Student: The target is tubulin-specific chaperone A from a flowering plant, and the site is a helical surface rich in charged residues.

Target sequence: MATLRNLKIKMSTCKRIVKELRSYEKDVEKEAAKTADMKEKGADPYDLKQQENVLAESRMMVPDCHKRLEAALADLKATLIGEAESTIAEVEAVVKPTEE

Starting antibody Fv: VH: EVQLQQSGPELVQPGASVKISCKTSGYNFAIFSIHWVKQSHGKSLEWIGGISLNSGLTSYKQSFKDKATLTVDKSSSTAYMELNSLTSEDSAVYYCATYGGVYWGQGTLVTVSA VL: DILLTQSPAILSVSPGERVSFSCRASQSVEDNLHWFQQRINGSPRLLIEYATDLQSGIPSRFSGSGSGTDFTLTINSVESEDIADYYCQQADSRPYTFGSGTKLEIK

In silico complex, binder last:
């Protein structure tokens, strides 16, 4: 149904952001290793400064991606809870016709 | 469903600037990073850069740092790319896409006329 | 920058044939290699992510293999709707790069 399709899209979106996060974590490791190697080999100061800026940029992507994942997860949870509550109310209306 | 809707084609003069929009819909705007890709006629695709719609944090291919500026307007759920100092080499179709190329805009043709 | 070399530039086959697209990276990209289809006048469409993972909604006749530097996209029985350009793309290292593409033609 359209509701189930919407939930599947939100679930897939969360899983993709996890992959994106893992990619940024790998970027930080790679850029940190590159920076350390450049320092060890006495790289040109200008090139080292540019590389340090790249590393700093990469490091900022990780907490940003965490915040995006939290938002996506909260959206998925809210959608799941809302659908469950709506269905329960509909079923309860049928099950309890004489409650009043 | 997620949709990326780009602004229409642009015909511009050399030296001008153009600002291309990419409006996101069908999902929470803040969860995406939007990436921009250039495709010159009959050529391959070239990554320009990306922007977090949550924070506006940007990353650029070095060759585009002085050419492109990526921004976001959270209130309209729209990412933007501005291209400055246009030359004929900037004539291309420009795409926005989510990270990993899962969703793509329809493309925006930019033509820089003499 | 990581160079992705696609070969051949053009594949010309009959409907129902099996075809393979080659992508070679100038250095290891591990499994962070993705395949896109682009039909004439269309946007790129993700077919395979992480070398082997078929995207939801993509026909099962598409498959991907390889790791490191050598990658292959395969269409096990080509259909007329598969007429398109095919690109590989790496996301192992910034800047992200695309291959030059392979055009698939149907005889």
């Amino acid at each position: 149904m359209a509701t189930l399709r919407n939930l599947k899209i939100k679930m897939s979106t969360c899983k993709r952001i996890v992959k994106e996060l893992r990619s940024y974590e790998k970027d930080v490791e790679k850029e940190a290793a590159k920076t350390a190697d450049m320092k060890e080999k006495g790289a040109d100061p200008y090139d080292l400064k540019q590389q340090e800026n790249v590393l700093a940029e990469s490091r900022m992507m990780v907490p940003d991606c965490h915040k995006r994942l939290e938002a996506a997860l909260a959206d998925l949870k809210a959608t799941l809870i809302g659908e469950a509550e709506s269905t329960i109310a509909e079923v309860e209306a049928v099950v309890k016709p004489t409650e009043e | 469903e997620v949709q990326l809707q780009q602004s229409g084609p642009e015909l511009v003069q050399p030296g001008a600037s153009v600002k291309i929009s990419c409006k996101t819909s069908g999902y929470n705007f803040a969860i995406f990073s939007i990436h921009w890709v250039k495709q010159s006629h009959g050529k391959s695709l070239e990554w320009i850069g990306g922007i977090s719609l949550n924070s506006g944090l940007t990353s650029y291919k070095q060759s585009f740092k002085d050419k492109a500026t990526l921004t976001v307007d959270k209130s309209s759920s729209t990412a933007y790319m501005e291209l400055n100092s246009l030359t004929s080499e900037d004539s291309a179709v420009y795409y926005c896409a989510t990270y990993g190329g899962v969703y793509w805009g329809q493309g925006t043709l930019v033509t820089v006329s003499a | 920058d990581i160079l992705l070399t696609q070969s051949p530039a053009i594949l010309s086959v009959s409907p129902g044939e099996r075809v393979s697209f080659s992508c070679r990276a100038s250095q290891s990209v591990e499994d962070n290699l993705h395949w896109f289809q682009q039909r004439i006048n269309g946007s790129p469409r993700l077919l395979i992510e992480y070398a082997t993972d078929l995207q939801s909604g993509i026909p099962s006749r598409f498959s991907g293999s390889g790791s490191g530097t050598d990658f292959t996209l395969t269409i096990n029985s080509v259909e007329s709707e598969d007429i398109a350009d095919y690109y590989c793309q790496q996301a192992d290292s910034r800047p992200y790069t695309f291959g030059s593409g392979t055009k698939l033609e149907i005889k």

Tutor: Every structure and binding effect here is computed, not measured. Antibody residues carry HC (heavy chain) or LC (light chain) and are numbered sequentially along each chain; unlabelled residues are the target's. The template is the best design so far.

Student: What about HC tyrosine 27 to serine, HC asparagine 28 to glutamate and LC glutamate 30 to tyrosine? HC Tyr27 rests against Lys10 and Thr13, HC Asn28 has no steady partner, and LC Glu30 pairs with Lys26.

Tutor: This variant is expected to be a much weaker binder. The pose shifts, and the lost ring packing and salt bridge probably both matter.

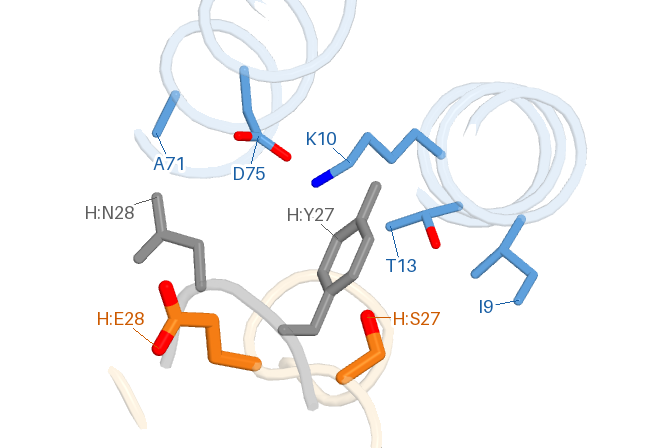
HC tyrosine 27 to serine and HC asparagine 28 to glutamate near Lys10 and Thr13, with old side chains gray, new orange and target residues blue. These views use one predicted model apiece and draw its polar contacts as dashes; some don't hold up in repeat predictions, and the text doesn't count them.

Student: And HC isoleucine 31 to aspartate, LC glutamine 55 to glutamate and LC arginine 94 to isoleucine? The originals contact, respectively, Arg68, Ala71 and Ala72; Arg16; and Glu57, Ser58 and Met61.

Tutor: Expect a weaker binder. Those contacts disappear in a different pose, with LC Ile94 against Gln50 and Val54. Aspartate may suit the nonpolar alanine patch poorly.

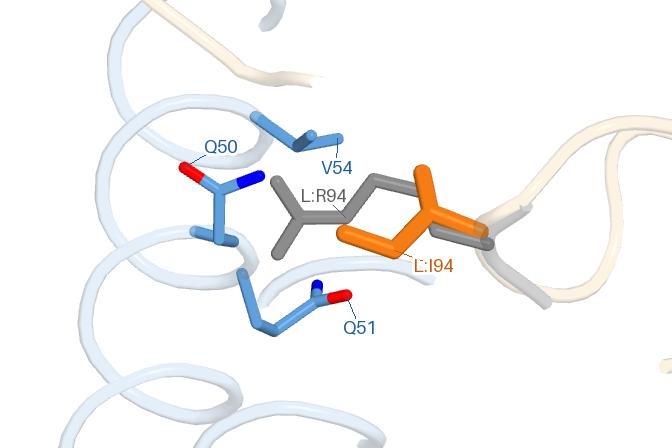
LC arginine 94 to isoleucine near Gln50 and Val54, overlaid in the new pose.

Student: Suppose HC isoleucine 31 to aspartate accompanies HC leucine 57 to glycine and HC tyrosine 99 to tryptophan? HC Leu57 covers Met60, Met61 and Asp64; HC Tyr99 contacts Glu20 and Ser23.

Tutor: A much weaker binder is expected. HC Trp99 lies against Arg16, Lys19 and Glu20, but the other two positions lose their hydrophobic packing, the likelier cause.

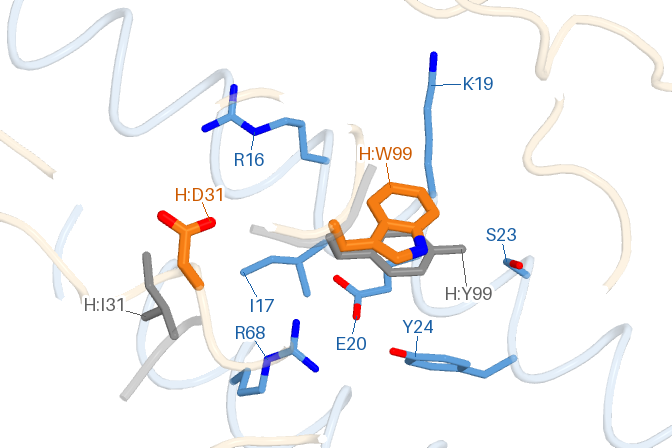
HC tyrosine 99 to tryptophan and HC isoleucine 31 to aspartate, with Glu20 and Arg68.

Student: What of HC isoleucine 31 to lysine, HC serine 59 to isoleucine and HC tyrosine 99 to arginine? HC Ser59 grazes Glu57 and Met61; the others cover the alanine patch and Glu20.

Tutor: It is expected to bind much more weakly. No reliable pose emerges, so contacts cannot explain why.

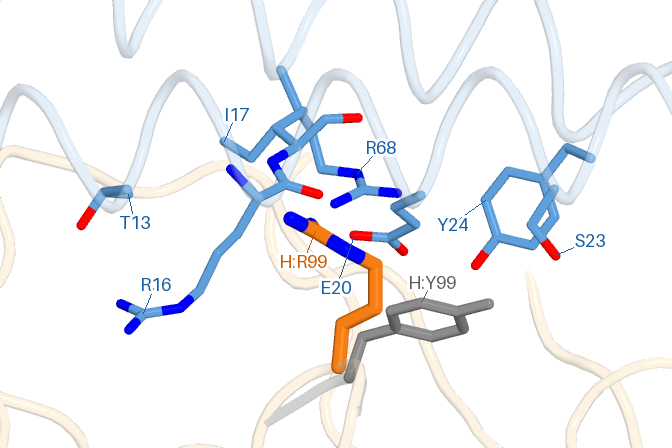
HC tyrosine 99 to arginine near Arg16 and Glu20, overlaid in the template's pose.

Student: And HC asparagine 54 to serine, HC valine 102 to glycine and LC glutamine 55 to leucine? The first contacts Asp64 and Arg68, the others Arg16.

Tutor: This is expected to be a stronger binder and becomes the template. All three contacts fade, while HC Phe32 gains Thr13, the LC Asp92 backbone bonds to Ser23, and HC Tyr99 trades Ser23 for Lys19. Smaller side chains may let neighbours settle.

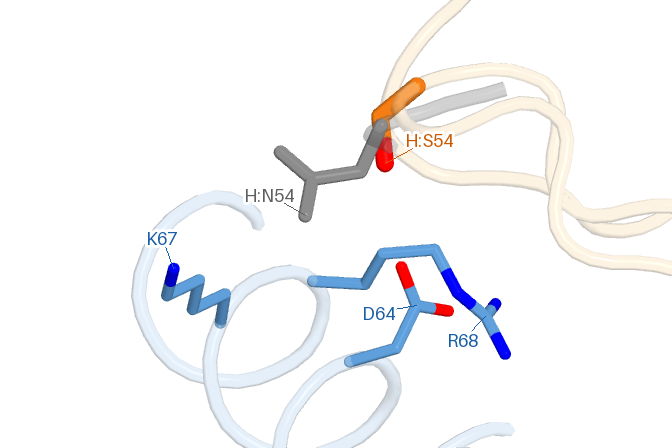
HC asparagine 54 to serine beside Asp64 and Arg68.

Student: How about HC serine 52 to tryptophan, HC leucine 57 to tryptophan and LC aspartate 31 to glutamate? Their partners are Asp64, the methionine patch and Lys19, respectively.

Tutor: The expectation is a much weaker binder, without a dependable pose. Two bulky rings may crowd the interface.

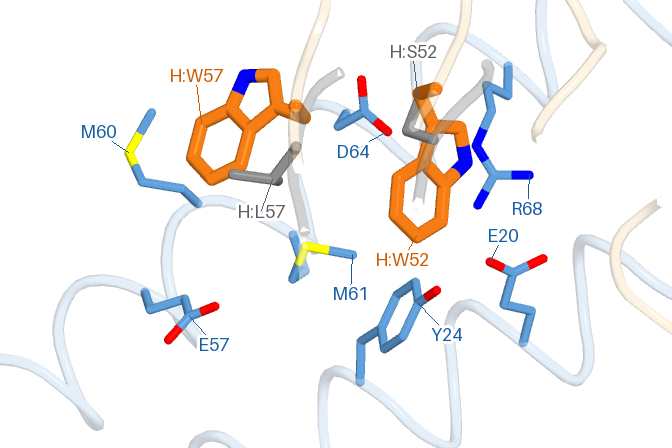
HC serine 52 and HC leucine 57 to tryptophan near Met61 and Asp64.

Student: Consider HC tyrosine 27 to arginine, HC serine 59 to phenylalanine and LC serine 93 to lysine. The tyrosine meets Ile9 and Lys10, HC Ser59 skims Met61, and LC Ser93 skims Ser23 and Asp27.

Tutor: That variant is expected to be a weaker binder. HC Arg27 hydrogen-bonds to Asn6 and HC Phe59 covers Tyr24 and Met61, apparently without repaying packing lost at Lys10, Thr13 and Ala72.

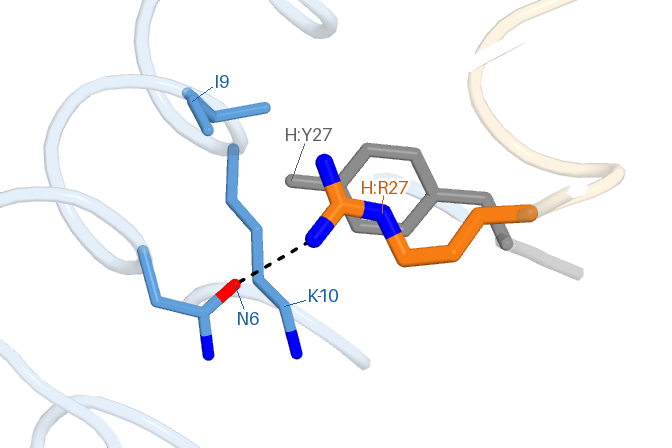
HC tyrosine 27 to arginine near Asn6, Ile9 and Lys10.

Student: And HC phenylalanine 32 to isoleucine, HC serine 52 to asparagine and HC tyrosine 99 to glycine? They touch, in order, Thr13; Asp64; and Lys19 and Glu20.

Tutor: Expect a much weaker binder. The pose shifts, taking HC Ile32 to Met61, Asp64 and Arg68. Removing two rings probably unseats the interface's centre.

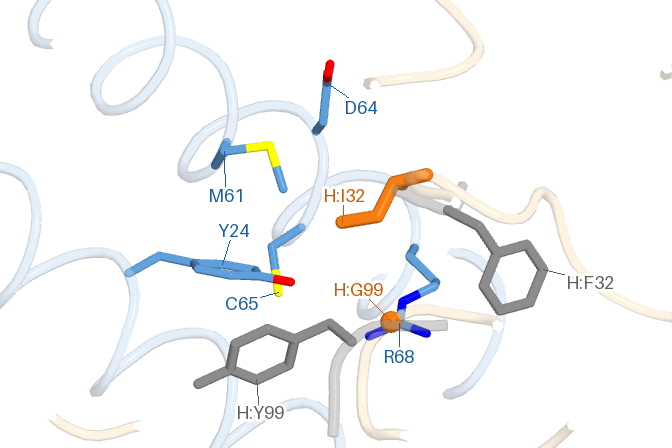
HC phenylalanine 32 to isoleucine and HC tyrosine 99 to glycine, overlaid in the new pose with Tyr24 and Asp64.

Student: What about just HC phenylalanine 32 to tyrosine, at that Thr13 contact?

Tutor: A much weaker binder is expected. The ring leaves Thr13 and only brushes Arg68, suggesting its original niche cannot accommodate a hydroxyl.

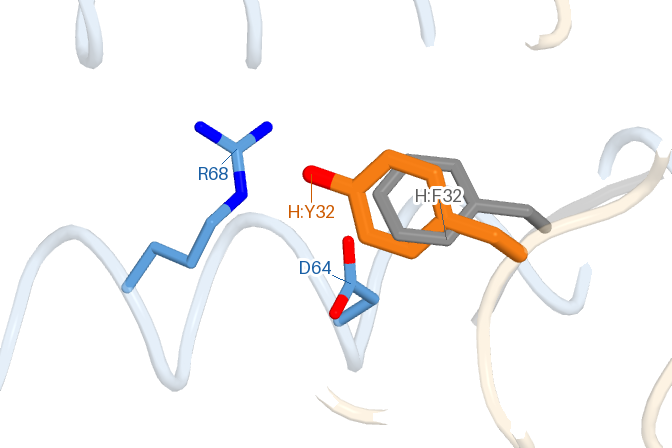
HC phenylalanine 32 to tyrosine near Asp64 and Arg68, overlaid in the new pose.

Student: And HC tyrosine 103 to leucine, LC asparagine 32 to lysine and LC tyrosine 50 to asparagine? HC Tyr103 grazes Ile9 and Arg16, LC Asn32 grazes Lys19, and LC Tyr50 leans on Arg16 and Lys19.

Tutor: This is expected to be a far weaker binder. Its pose is uncertain, though lysine beside Lys19 could be repelled.

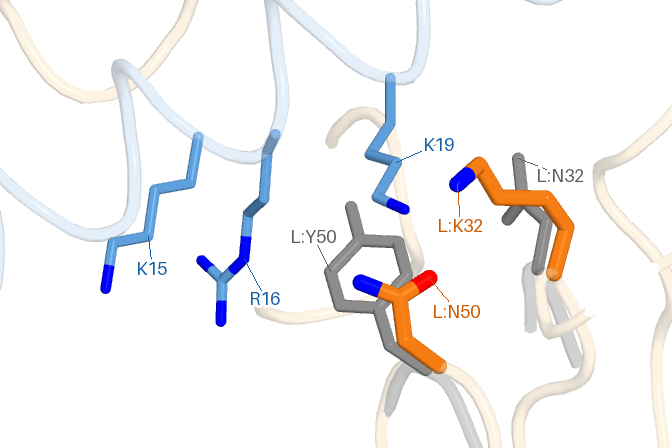
LC asparagine 32 to lysine and LC tyrosine 50 to asparagine near Lys19, overlaid in the template's pose.

Student: Suppose HC tyrosine 103 to leucine joins HC histidine 35 to arginine and HC serine 59 to aspartate? HC His35 lightly touches Glu20 and Tyr24, as HC Ser59 does Met61.

Tutor: Expected binding is weaker. HC Asp59 settles against Met61, while the other two disengage. Losing the LC Asp31 salt bridge to Lys19 and the HC Phe32 packing may contribute.

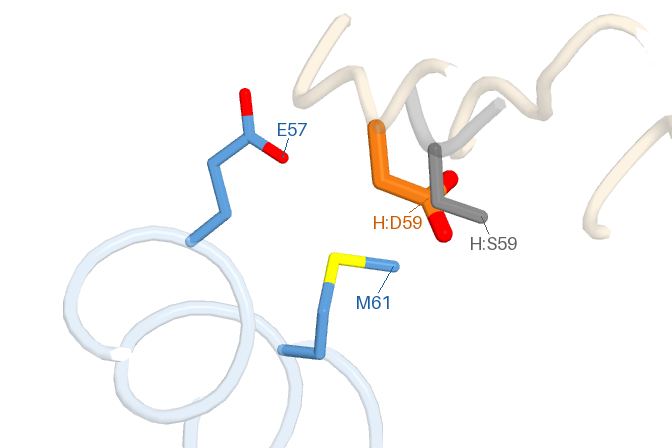
HC serine 59 to aspartate near Glu57 and Met61.

Student: What about LC tyrosine 50 to aspartate alone, replacing the ring against Arg16 and Lys19?

Tutor: Expect a stronger binder, which becomes the template. LC Asp50 forms a salt bridge with Lys19, and LC Glu49 gains packing against Arg16. This basic patch seems to prefer a complementary charge.

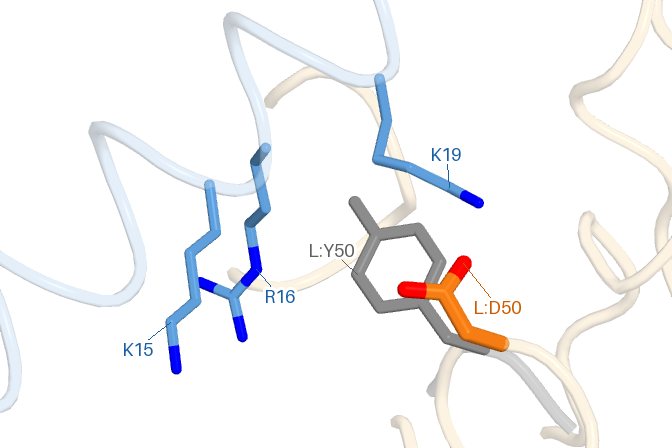
LC tyrosine 50 to aspartate beside Lys15, Arg16 and Lys19.

Student: And HC tyrosine 99 to tryptophan, LC alanine 91 to valine and LC arginine 94 to leucine? HC Tyr99 covers Lys19 and Glu20, LC Ala91 brushes Ser23, and LC Arg94 now contacts Tyr24, Asp27, Lys30 and Ser58.

Tutor: The variant is expected to be a stronger binder, and all three mutations carry forward. HC Trp99 adds Arg16, LC Val91 still brushes Ser23, and LC Leu94 lies against Ser23, Tyr24 and Asp27. Broader packing may outweigh the lost Asp27 salt bridge, but no single mutation can be credited.

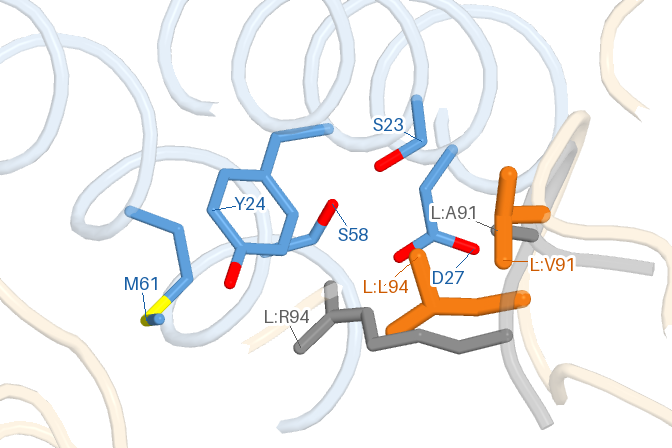
LC arginine 94 to leucine and LC alanine 91 to valine near Ser23, Tyr24 and Asp27.

Student: How about HC isoleucine 31 to leucine, LC leucine 94 to alanine and LC tyrosine 96 to valine? The first covers Thr13 and the alanines, the second Ser23, Tyr24 and Asp27; the third hydrogen-bonds to Ser23.

Tutor: Expected binding is about the same, so the template stays. LC Val96 loses Ser23, but HC Leu31 keeps the alanines and the LC Ala94 backbone bonds to Asp27 and Lys30, perhaps compensating.

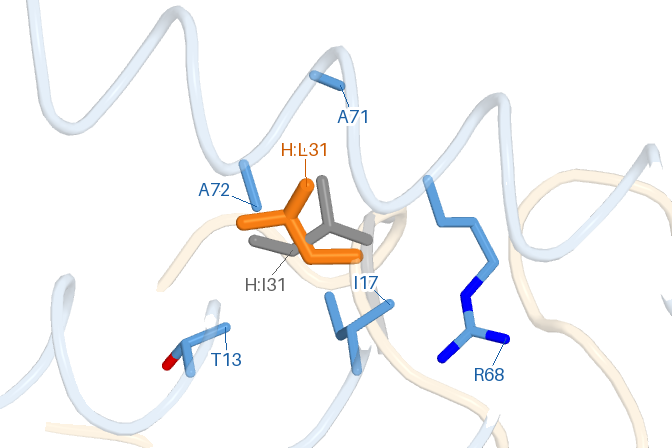
HC isoleucine 31 to leucine near Arg68, Ala71 and Ala72.

Student: And HC leucine 57 to alanine, HC tryptophan 99 to tyrosine and HC tyrosine 103 to aspartate? They touch Met60 and Asp64; Arg16, Lys19 and Glu20; and, faintly, Ile9 and Arg16.

Tutor: A comparable binder is expected, leaving the template unchanged. HC Tyr99 keeps all three partners, which may cushion the reduced contact at the other two positions.

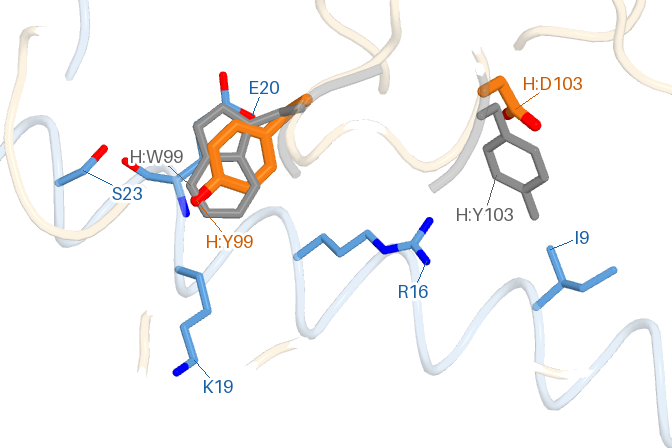
HC tryptophan 99 to tyrosine and HC tyrosine 103 to aspartate, with Ile9, Arg16 and Glu20.

Student: What about HC serine 33 to arginine? The serine hydrogen-bonds to Glu20.

Tutor: It is expected to be a much weaker binder. The pose shifts and the arginine lands against Glu57 and Met61. Despite its complementary charge, it is probably too long to fit beside Glu20.

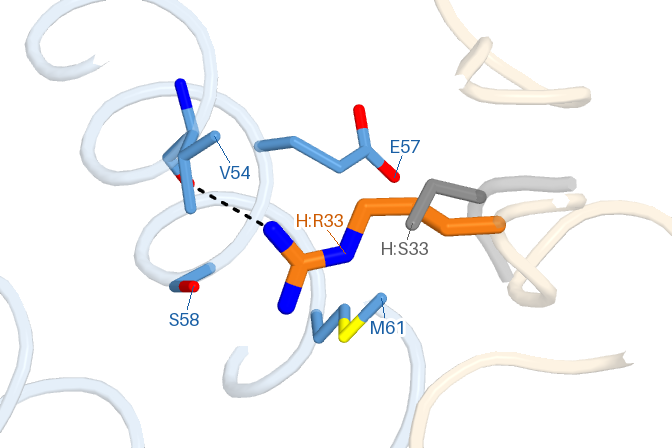
HC serine 33 to arginine near Glu57 and Met61, overlaid in the new pose.

Student: Which design comes out best?

Tutor: The one combining HC Ser54, HC Trp99, HC Gly102, LC Asp50, LC Leu55, LC Val91 and LC Leu94. It is expected to be a much stronger binder than the start, with a confidently predicted interface.

Final sequence: VH: EVQLQQSGPELVQPGASVKISCKTSGYNFAIFSIHWVKQSHGKSLEWIGGISLSSGLTSYKQSFKDKATLTVDKSSSTAYMELNSLTSEDSAVYYCATWGGGYWGQGTLVTVSA VL: DILLTQSPAILSVSPGERVSFSCRASQSVEDNLHWFQQRINGSPRLLIEDATDLLSGIPSRFSGSGSGTDFTLTINSVESEDIADYYCQQVDSLPYTFGSGTKLEIK

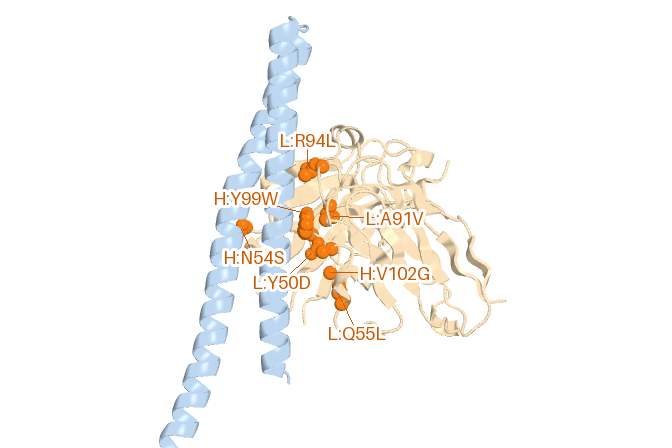
The final complex, with target pale blue, binder pale orange and mutated side chains as orange spheres.

Student: So what does this target want?

Tutor: The predictions favor acidic side chains facing Arg16, Lys19 and Lys26, most clearly LC Asp50. They favor aromatic packing from HC Tyr27, HC Phe32 and either HC Trp99 or HC Tyr99, an aliphatic residue at HC 31 over Ala71 and Ala72, and small hydrogen bonders, HC Ser33 and HC Ser52, at Glu20 and Asp64. Much of this rests on grouped mutations. Single mutations argue against tyrosine at HC 32 and arginine at HC 33; more tentatively, avoid charge at HC 31, bulky rings around Asp64 and positive charge beside Lys19.